Nanobody design against molybdenum cofactor biosynthesis protein B

The target is molybdenum cofactor biosynthesis protein B from Caldiarchaeum subterraneum.

Target sequence: MKPHEQHRAESPHNLRIAVLTASSSRYYKKIRNEAYVDESGENAVQKLRDLGHNVEYLGVVNDDILMIRSTVLTALEKGFDVVVITGGTGLSPRDVTIEALRPLFDKEVEGWGELFRVESYREIGSAAALSRTTAGIVNGRLIIALPGSPEAVRLALKLLGPEIPHIIHIARKT

Starting nanobody, numbered sequentially along the chain: QVQLQESGGGLVQPGGSLRLSCAASGTTSSLVNMGWYRQAPGKERELVASIVRGGITGYAESVEGRFTISRDNVKNTLYLQMNSLKPEDTAMYYCRDEFPGSWGQGTQVTVSS

The two are predicted to dock like this:
Amino acid sequence: MKPHEQHRAESPHNLRIAVLTASSSRYYKKIRNEAYVDESGENAVQKLRDLGHNVEYLGVVNDDILMIRSTVLTALEKGFDVVVITGGTGLSPRDVTIEALRPLFDKEVEGWGELFRVESYREIGSAAALSRTTAGIVNGRLIIALPGSPEAVRLALKLLGPEIPHIIHIARKT
Amino acid sequence: QVQLQESGGGLVQPGGSLRLSCAASGTTSSLVNMGWYRQAPGKERELVASIVRGGITGYAESVEGRFTISRDNVKNTLYLQMNSLKPEDTAMYYCRDEFPGSWGQGTQVTVSS
């Protein structure tokens, strides 16, 4: 029988994912060849792999609009289906991840921020109003910007991680 | 893998111009996003300009309007045209292939009267 090979459905867990950390301190350690720890980035990689995805890149970018935008666009051109960026989403003037990425979106996943803040409220109360996150579609690929804390990454990927294949499927449907 | 070599640096007076080149060799078919960085003495390395294969460019605020990044995909060469140079532009200039993050060796630009 060759029909059983023909009926094997494409697995949503085989998406190619890049994980980026937006962090000035880690970025400068990286270019100086100094050791650093990226707990949130490493946790994101592990969670996404546990969901069956091919996380092929973990890297660090500076808190700089030009670098964030260029690096994300490069990942998309190299064929990544999903780019997850953690960090740089707060309210300080140096937090520019969302500002770098949102102009690139063909469509924003507007309900994501609402869902994240509702669920974050259950853990941290009204401080959740200060939490910034976004997700959007660029040419059938998904970009996700998350807060930098390990706790925020855990919650975000618990909520959004299982939906990633469905979002990609919808985004590519003509 | 990609090997990158910068050239075109030198000494120039304020208000002058230089054109930097970055020749890429090796596995250049994977070059998609390239950038110019600079590092002044005692300062951290900073992104100056970027270009994606499709021609989208971006510039640091400090150089916008004065610097122009371009690339020749046939020659696999990245350029930085630097006009209206200021003493603050004095730095070692590096080109970079952003994935996987390969660096060139750098070329010195010195702007002084």

Every structure and outcome here is computed by a prediction model, not measured in an experiment.

Trial 1. G58E, in the binder's CDR2, is predicted to impair binding. The glycine only grazes target L66, and with glutamate there the model cannot place the binder reliably. A charged side chain may be unwelcome beside that leucine. The starting design remains the baseline.

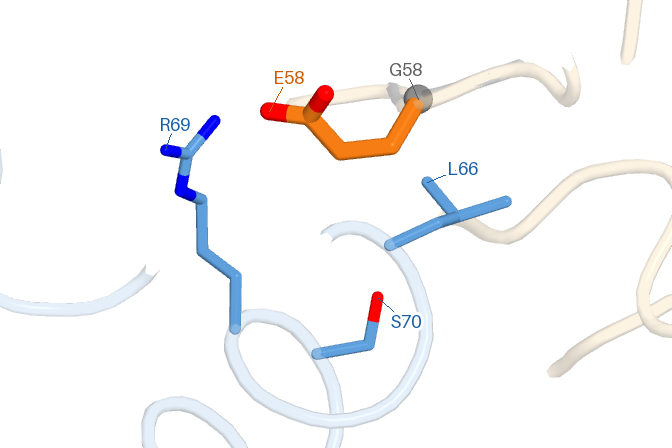
G58E overlaid on the baseline pose near target L66, R69 and S70, with the old residue in gray, the new in orange and the target's in blue. Throughout, dashed lines are the polar contacts of just the one model drawn; a bond that most other predictions lack is treated as absent in the text.

Trial 2. With S30E, G58V and F99V, the design is less likely to bind, by the model. In the baseline, F99 in CDR3 rests against target Y57, T71, T74, A75 and K78, and the backbone of S30 in CDR1 hydrogen-bonds to that lysine. Valine may be too short for the phenylalanine's pocket, but the pose is uncertain and no mutation can be singled out.

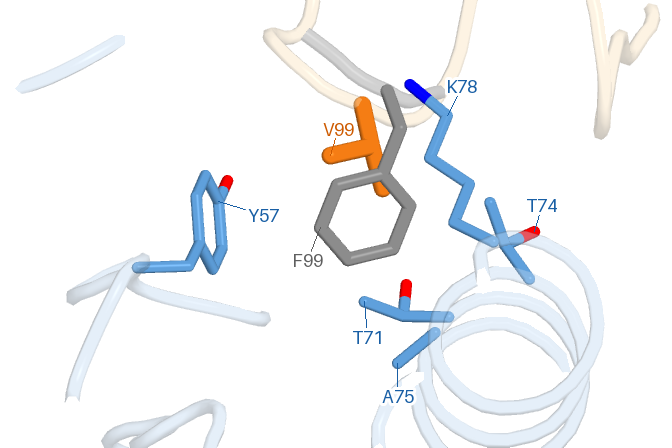
F99V with target Y57, T71, T74, A75 and K78.

Trial 3. The combination of S30D, G58R, R96H and F99Y is predicted to be harmful. Replacing R96 in CDR3 could ease repulsion from target K30, yet no dependable complex emerges. Each variant so far puts a side chain at binder position 58, which suggests a preference for glycine, although only G58E tests this alone.

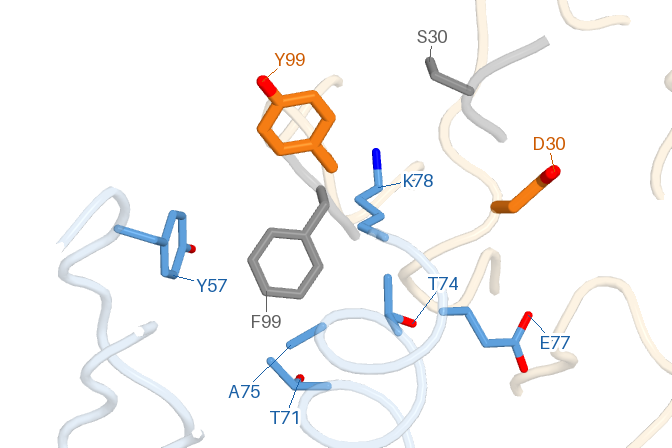
F99Y and S30D overlaid on the baseline pose, with target Y57, T71, T74, A75, E77 and K78.

Trial 4. G54V, E98M, F99M and G101T are predicted to improve binding greatly, and become the baseline. Binder E98 has no stable contact, whereas M98 lies against target S70 and T74. M99 keeps most of the phenylalanine's pocket and reaches target F80, giving up T71 and a backbone hydrogen bond to K78. Elsewhere, binder R53 and D97 form salt bridges with target E77 and K78 respectively, while binder S30 and V32 lose their contacts with that pair. Flexible, nonpolar methionines may let CDR3 settle better against the target helix. V54 and T101 make no lasting contact here, but the credit belongs to the whole set.

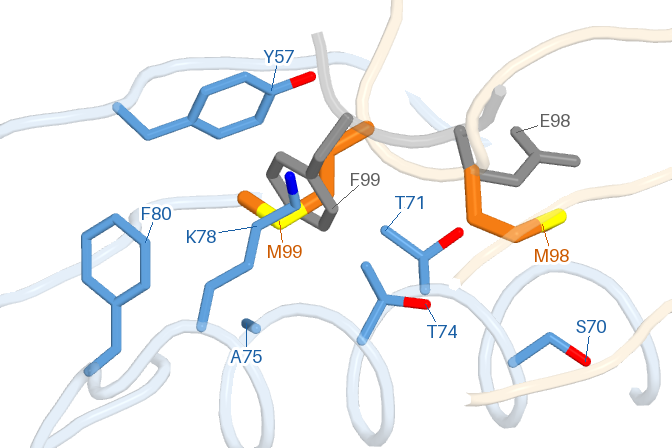
F99M and E98M with target Y57, S70, T71, T74, A75, K78 and F80.

Trial 5. N33T, R53W and I56V make the design less likely to bind, by the model. Target E77 loses both a hydrogen bond from N33 in CDR1 and the salt bridge from R53 in CDR2, though the replacements still touch it. The shorter V56 barely reaches target L73, and binder W103 leaves target I31. Simple packing is probably a poor substitute for polar partners around a glutamate.

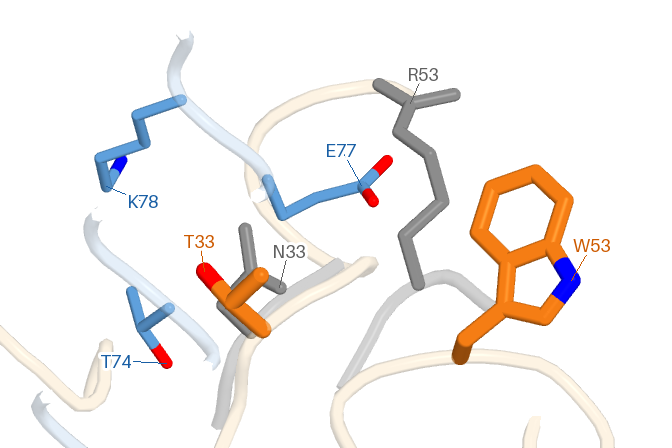
N33T and R53W with target T74, E77 and K78.

Trial 6. D97Q alone is predicted to impair binding severely. The CDR3 aspartate pairs with target K78, and once it becomes a neutral amide the model finds no convincing pose. Glutamine can still hydrogen-bond, so the negative charge, or perhaps the shorter reach of aspartate, appears to matter.

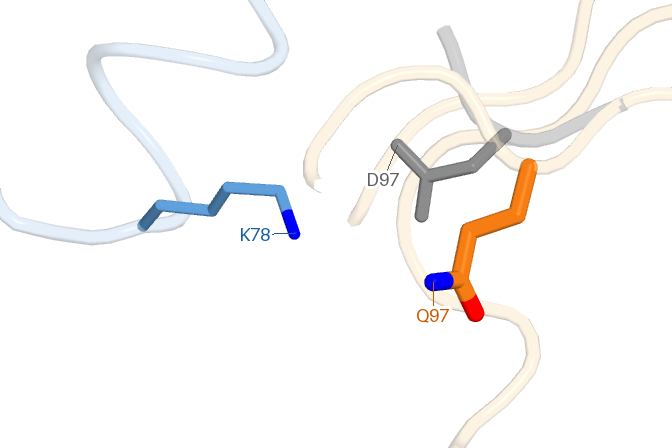
D97Q overlaid on the baseline pose beside target K78.

Trial 7. The CDR1 mutations S29Y, S30R and L31I are predicted to be helpful and are carried forward. None of these positions holds a consistent contact with the target before or after, so the contacts do not explain the gain.

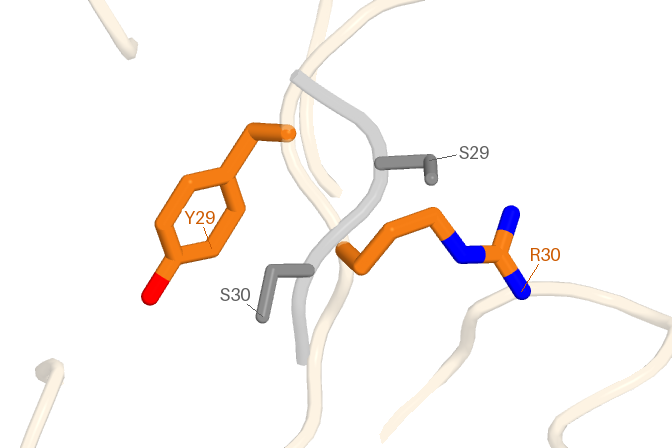
S29Y and S30R, with no target residue near enough to be drawn.

Trial 8. By the model, a design with S50G, V52I and D97Q is far less likely to bind. In the baseline's CDR2, S50 hydrogen-bonds to target S70 and V52 leans on target L73. The variant lacks both the serine hydroxyl and the charge facing target K78, and its placement is unresolved. D97Q is very damaging by itself, so little can be learned about the other two mutations.

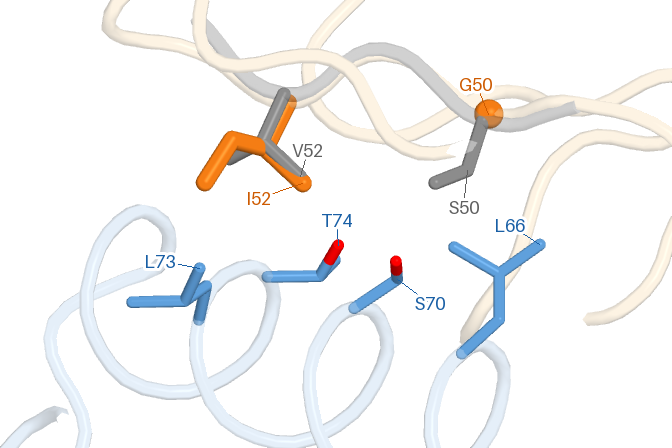
V52I and S50G overlaid on the baseline pose, with target L66, S70, L73 and T74.

Trial 9. N33Y is predicted to be very harmful. The binder's asparagine fits against target T74 while hydrogen-bonding to E77. The tyrosine variant has no trustworthy pose to inspect, but its ring is plausibly too bulky for a position so close to the helix.

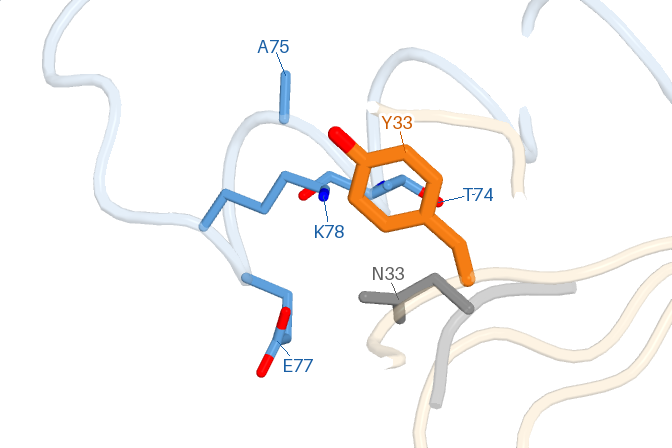
N33Y overlaid on the baseline pose, with target T74, A75, E77 and K78.

Trial 10. Together, S50R, Y59V, R96G and P100R are predicted to impair binding sharply. Binder Y59, R96 and P100 only brush target L66, I31 and Y57 respectively, while S50 has its hydrogen bond to target S70. Crowding by a long arginine in the serine's place is one possible cause, but the model settles on no clear complex and the effects cannot be separated.

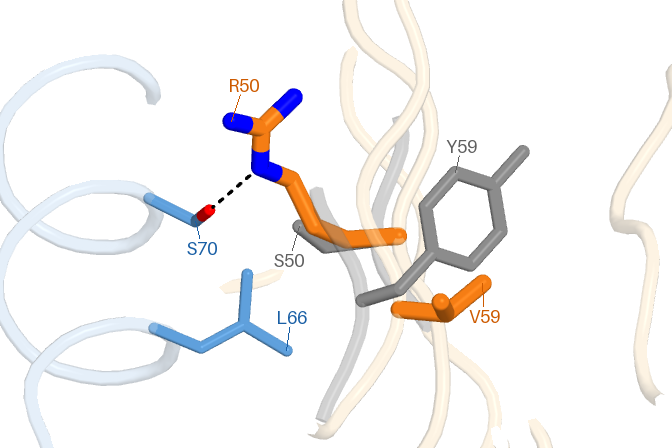
S50R and Y59V with target L66 and S70.

Trial 11. N33D, V52T and M99F leave the design much less likely to bind, by the model. In the baseline arrangement, D33 would bring a negative charge up to target E77, T52 would put a hydroxyl by the nonpolar target L73, and F99 would return a rigid ring to the pocket. Any of these might contribute, and the variant's pose is too doubtful to tell.

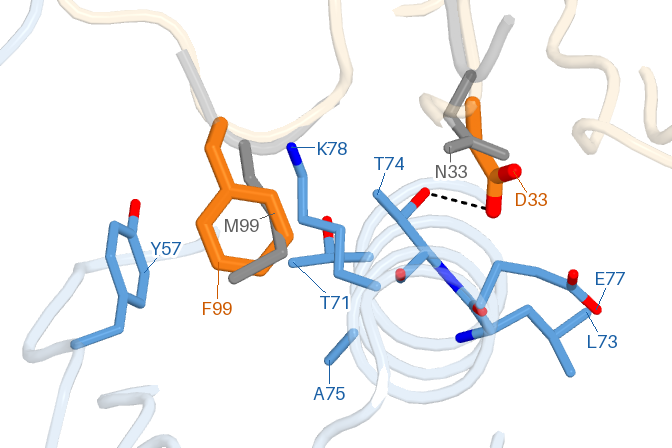
M99F and N33D with target Y57, T71, L73, T74, A75, E77 and K78.

Trial 12. P100D, in CDR3, is predicted to improve binding and joins the baseline. The proline just skims target Y57, and the aspartate has no steady partner, but the backbone of neighboring M99 now hydrogen-bonds to Y57. Removing proline's constraint may free the loop to make that bond, so the benefit need not come from the new charge.

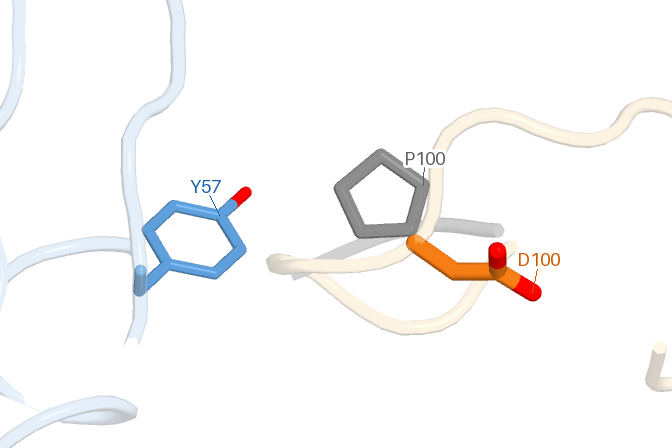
P100D beside target Y57.

Trial 13. N33T, S50N and Y59V are predicted to be strongly harmful. Binder N50 keeps the hydrogen bond to target S70 and adds packing, while V59 remains at the edge of target L66. As in trial 5, T33 touches target T74 and E77 but lacks the hydrogen bond to E77. That loss is a reasonable suspect, though the contacts do not fully explain so large a drop.

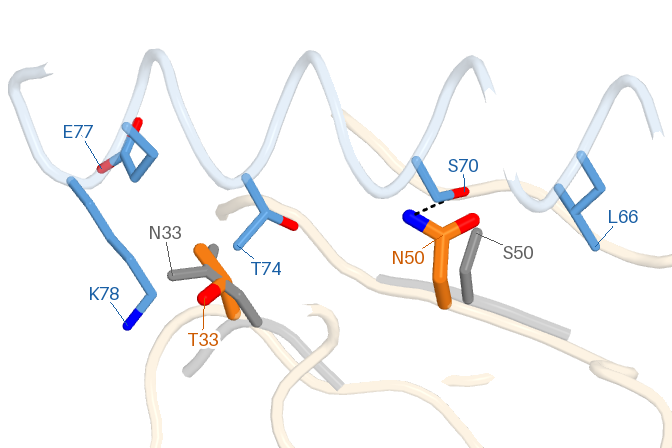
N33T and S50N with target L66, S70, T74, E77 and K78.

Trial 14. The model makes binding far less likely with S50M, R53Y, M98K and M99T. These remove the binder's hydroxyl facing target S70, its positive charge facing E77, and both methionines along the helix. No reliable pose results, perhaps because polar and nonpolar anchors are lost at once.

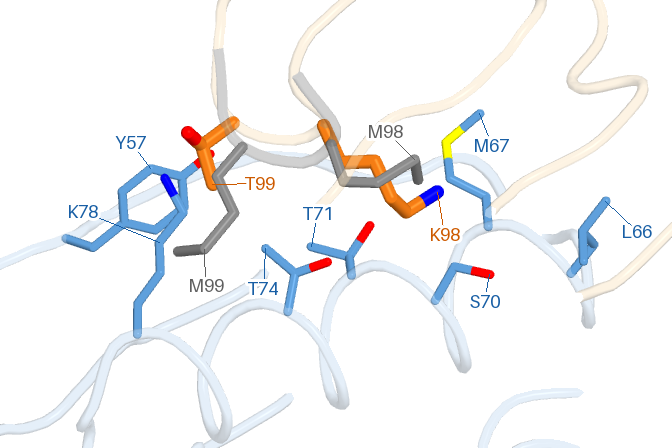
M99T and M98K overlaid on the baseline pose, with target Y57, L66, M67, S70, T71, T74 and K78.

Trial 15. On its own, M99F is predicted to impair binding. Phenylalanine keeps all of methionine's packing partners and adds target T71, but the backbone hydrogen bond to target Y57 disappears, as does the salt bridge from binder D97 to target K78. The rigid ring seems to fill the pocket at the expense of the surrounding loop's polar contacts.

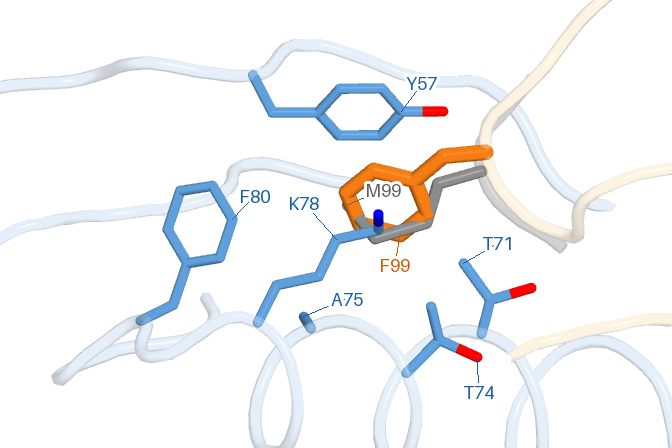
M99F with target Y57, T71, T74, A75, K78 and F80.

Trial 16. I56W, in CDR2, is predicted to be harmless, with no clear benefit, and is not kept. Isoleucine only grazes target L73, whereas tryptophan spreads across R69, S70 and L73. There appears to be room for a large ring, but the added contact leaves the prediction about the same.

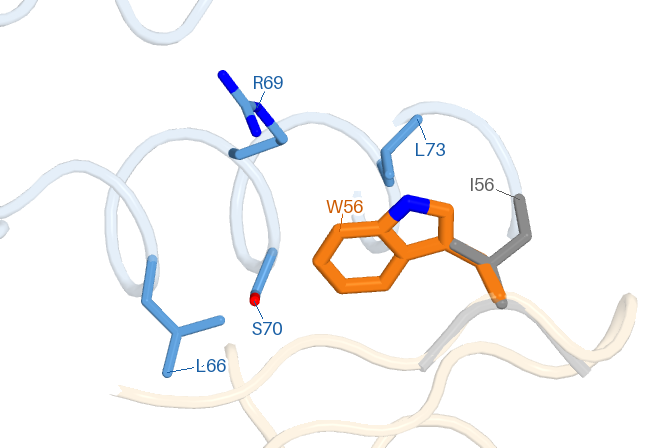
I56W with target L66, R69, S70 and L73.

The best design overall comes from trial 12 and carries S29Y, S30R, L31I, G54V, E98M, F99M, P100D and G101T. By the model, it is far more likely to bind than the starting nanobody, and its interface is predicted with confidence.

Final sequence: QVQLQESGGGLVQPGGSLRLSCAASGTTYRIVNMGWYRQAPGKERELVASIVRVGITGYAESVEGRFTISRDNVKNTLYLQMNSLKPEDTAMYYCRDMMDTSWGQGTQVTVSS

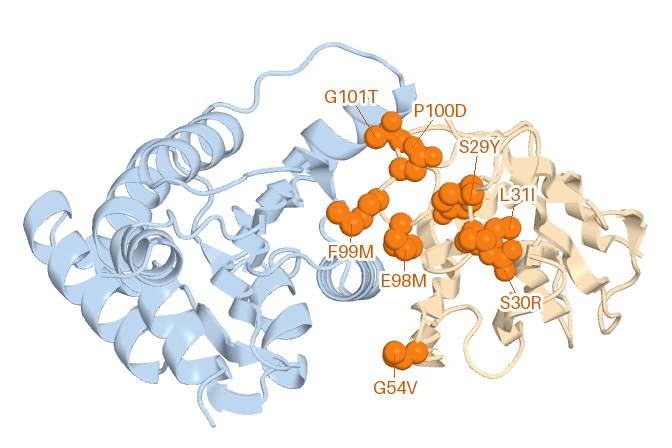
The whole final complex, with the target in pale blue, the binder in pale orange and the side chains that differ from the start as orange spheres.

The predictions favor a binder that covers the target helix from L66 to K78 and pairs with the charges at its end. On the binder, that means aspartate at 97 for target K78, and arginine at 53 with asparagine at 33 for target E77. They also favor flexible, nonpolar side chains in CDR3: M98 against target S70 and T74, and M99 among target Y57, T74, A75, K78 and F80. Single mutations support N33, D97, M99 and D100, whereas the case for R53, M98 and the small, polar S50 facing target S70 rests on contacts and grouped mutations.

The framework adds contacts whose importance no mutation tests directly: binder E44 with target Y28 and R32, L47 with target L66 and M67, and W103 with target I31.

The predictions argue against neutralizing binder D97, placing tyrosine at 33 or glutamate at 58, and restoring phenylalanine at 99 or proline at 100. Extra packing from aromatic rings at 56 or 99 brings no predicted gain, and the favored designs are those whose nonpolar contacts leave the salt bridges to target E77 and K78 intact.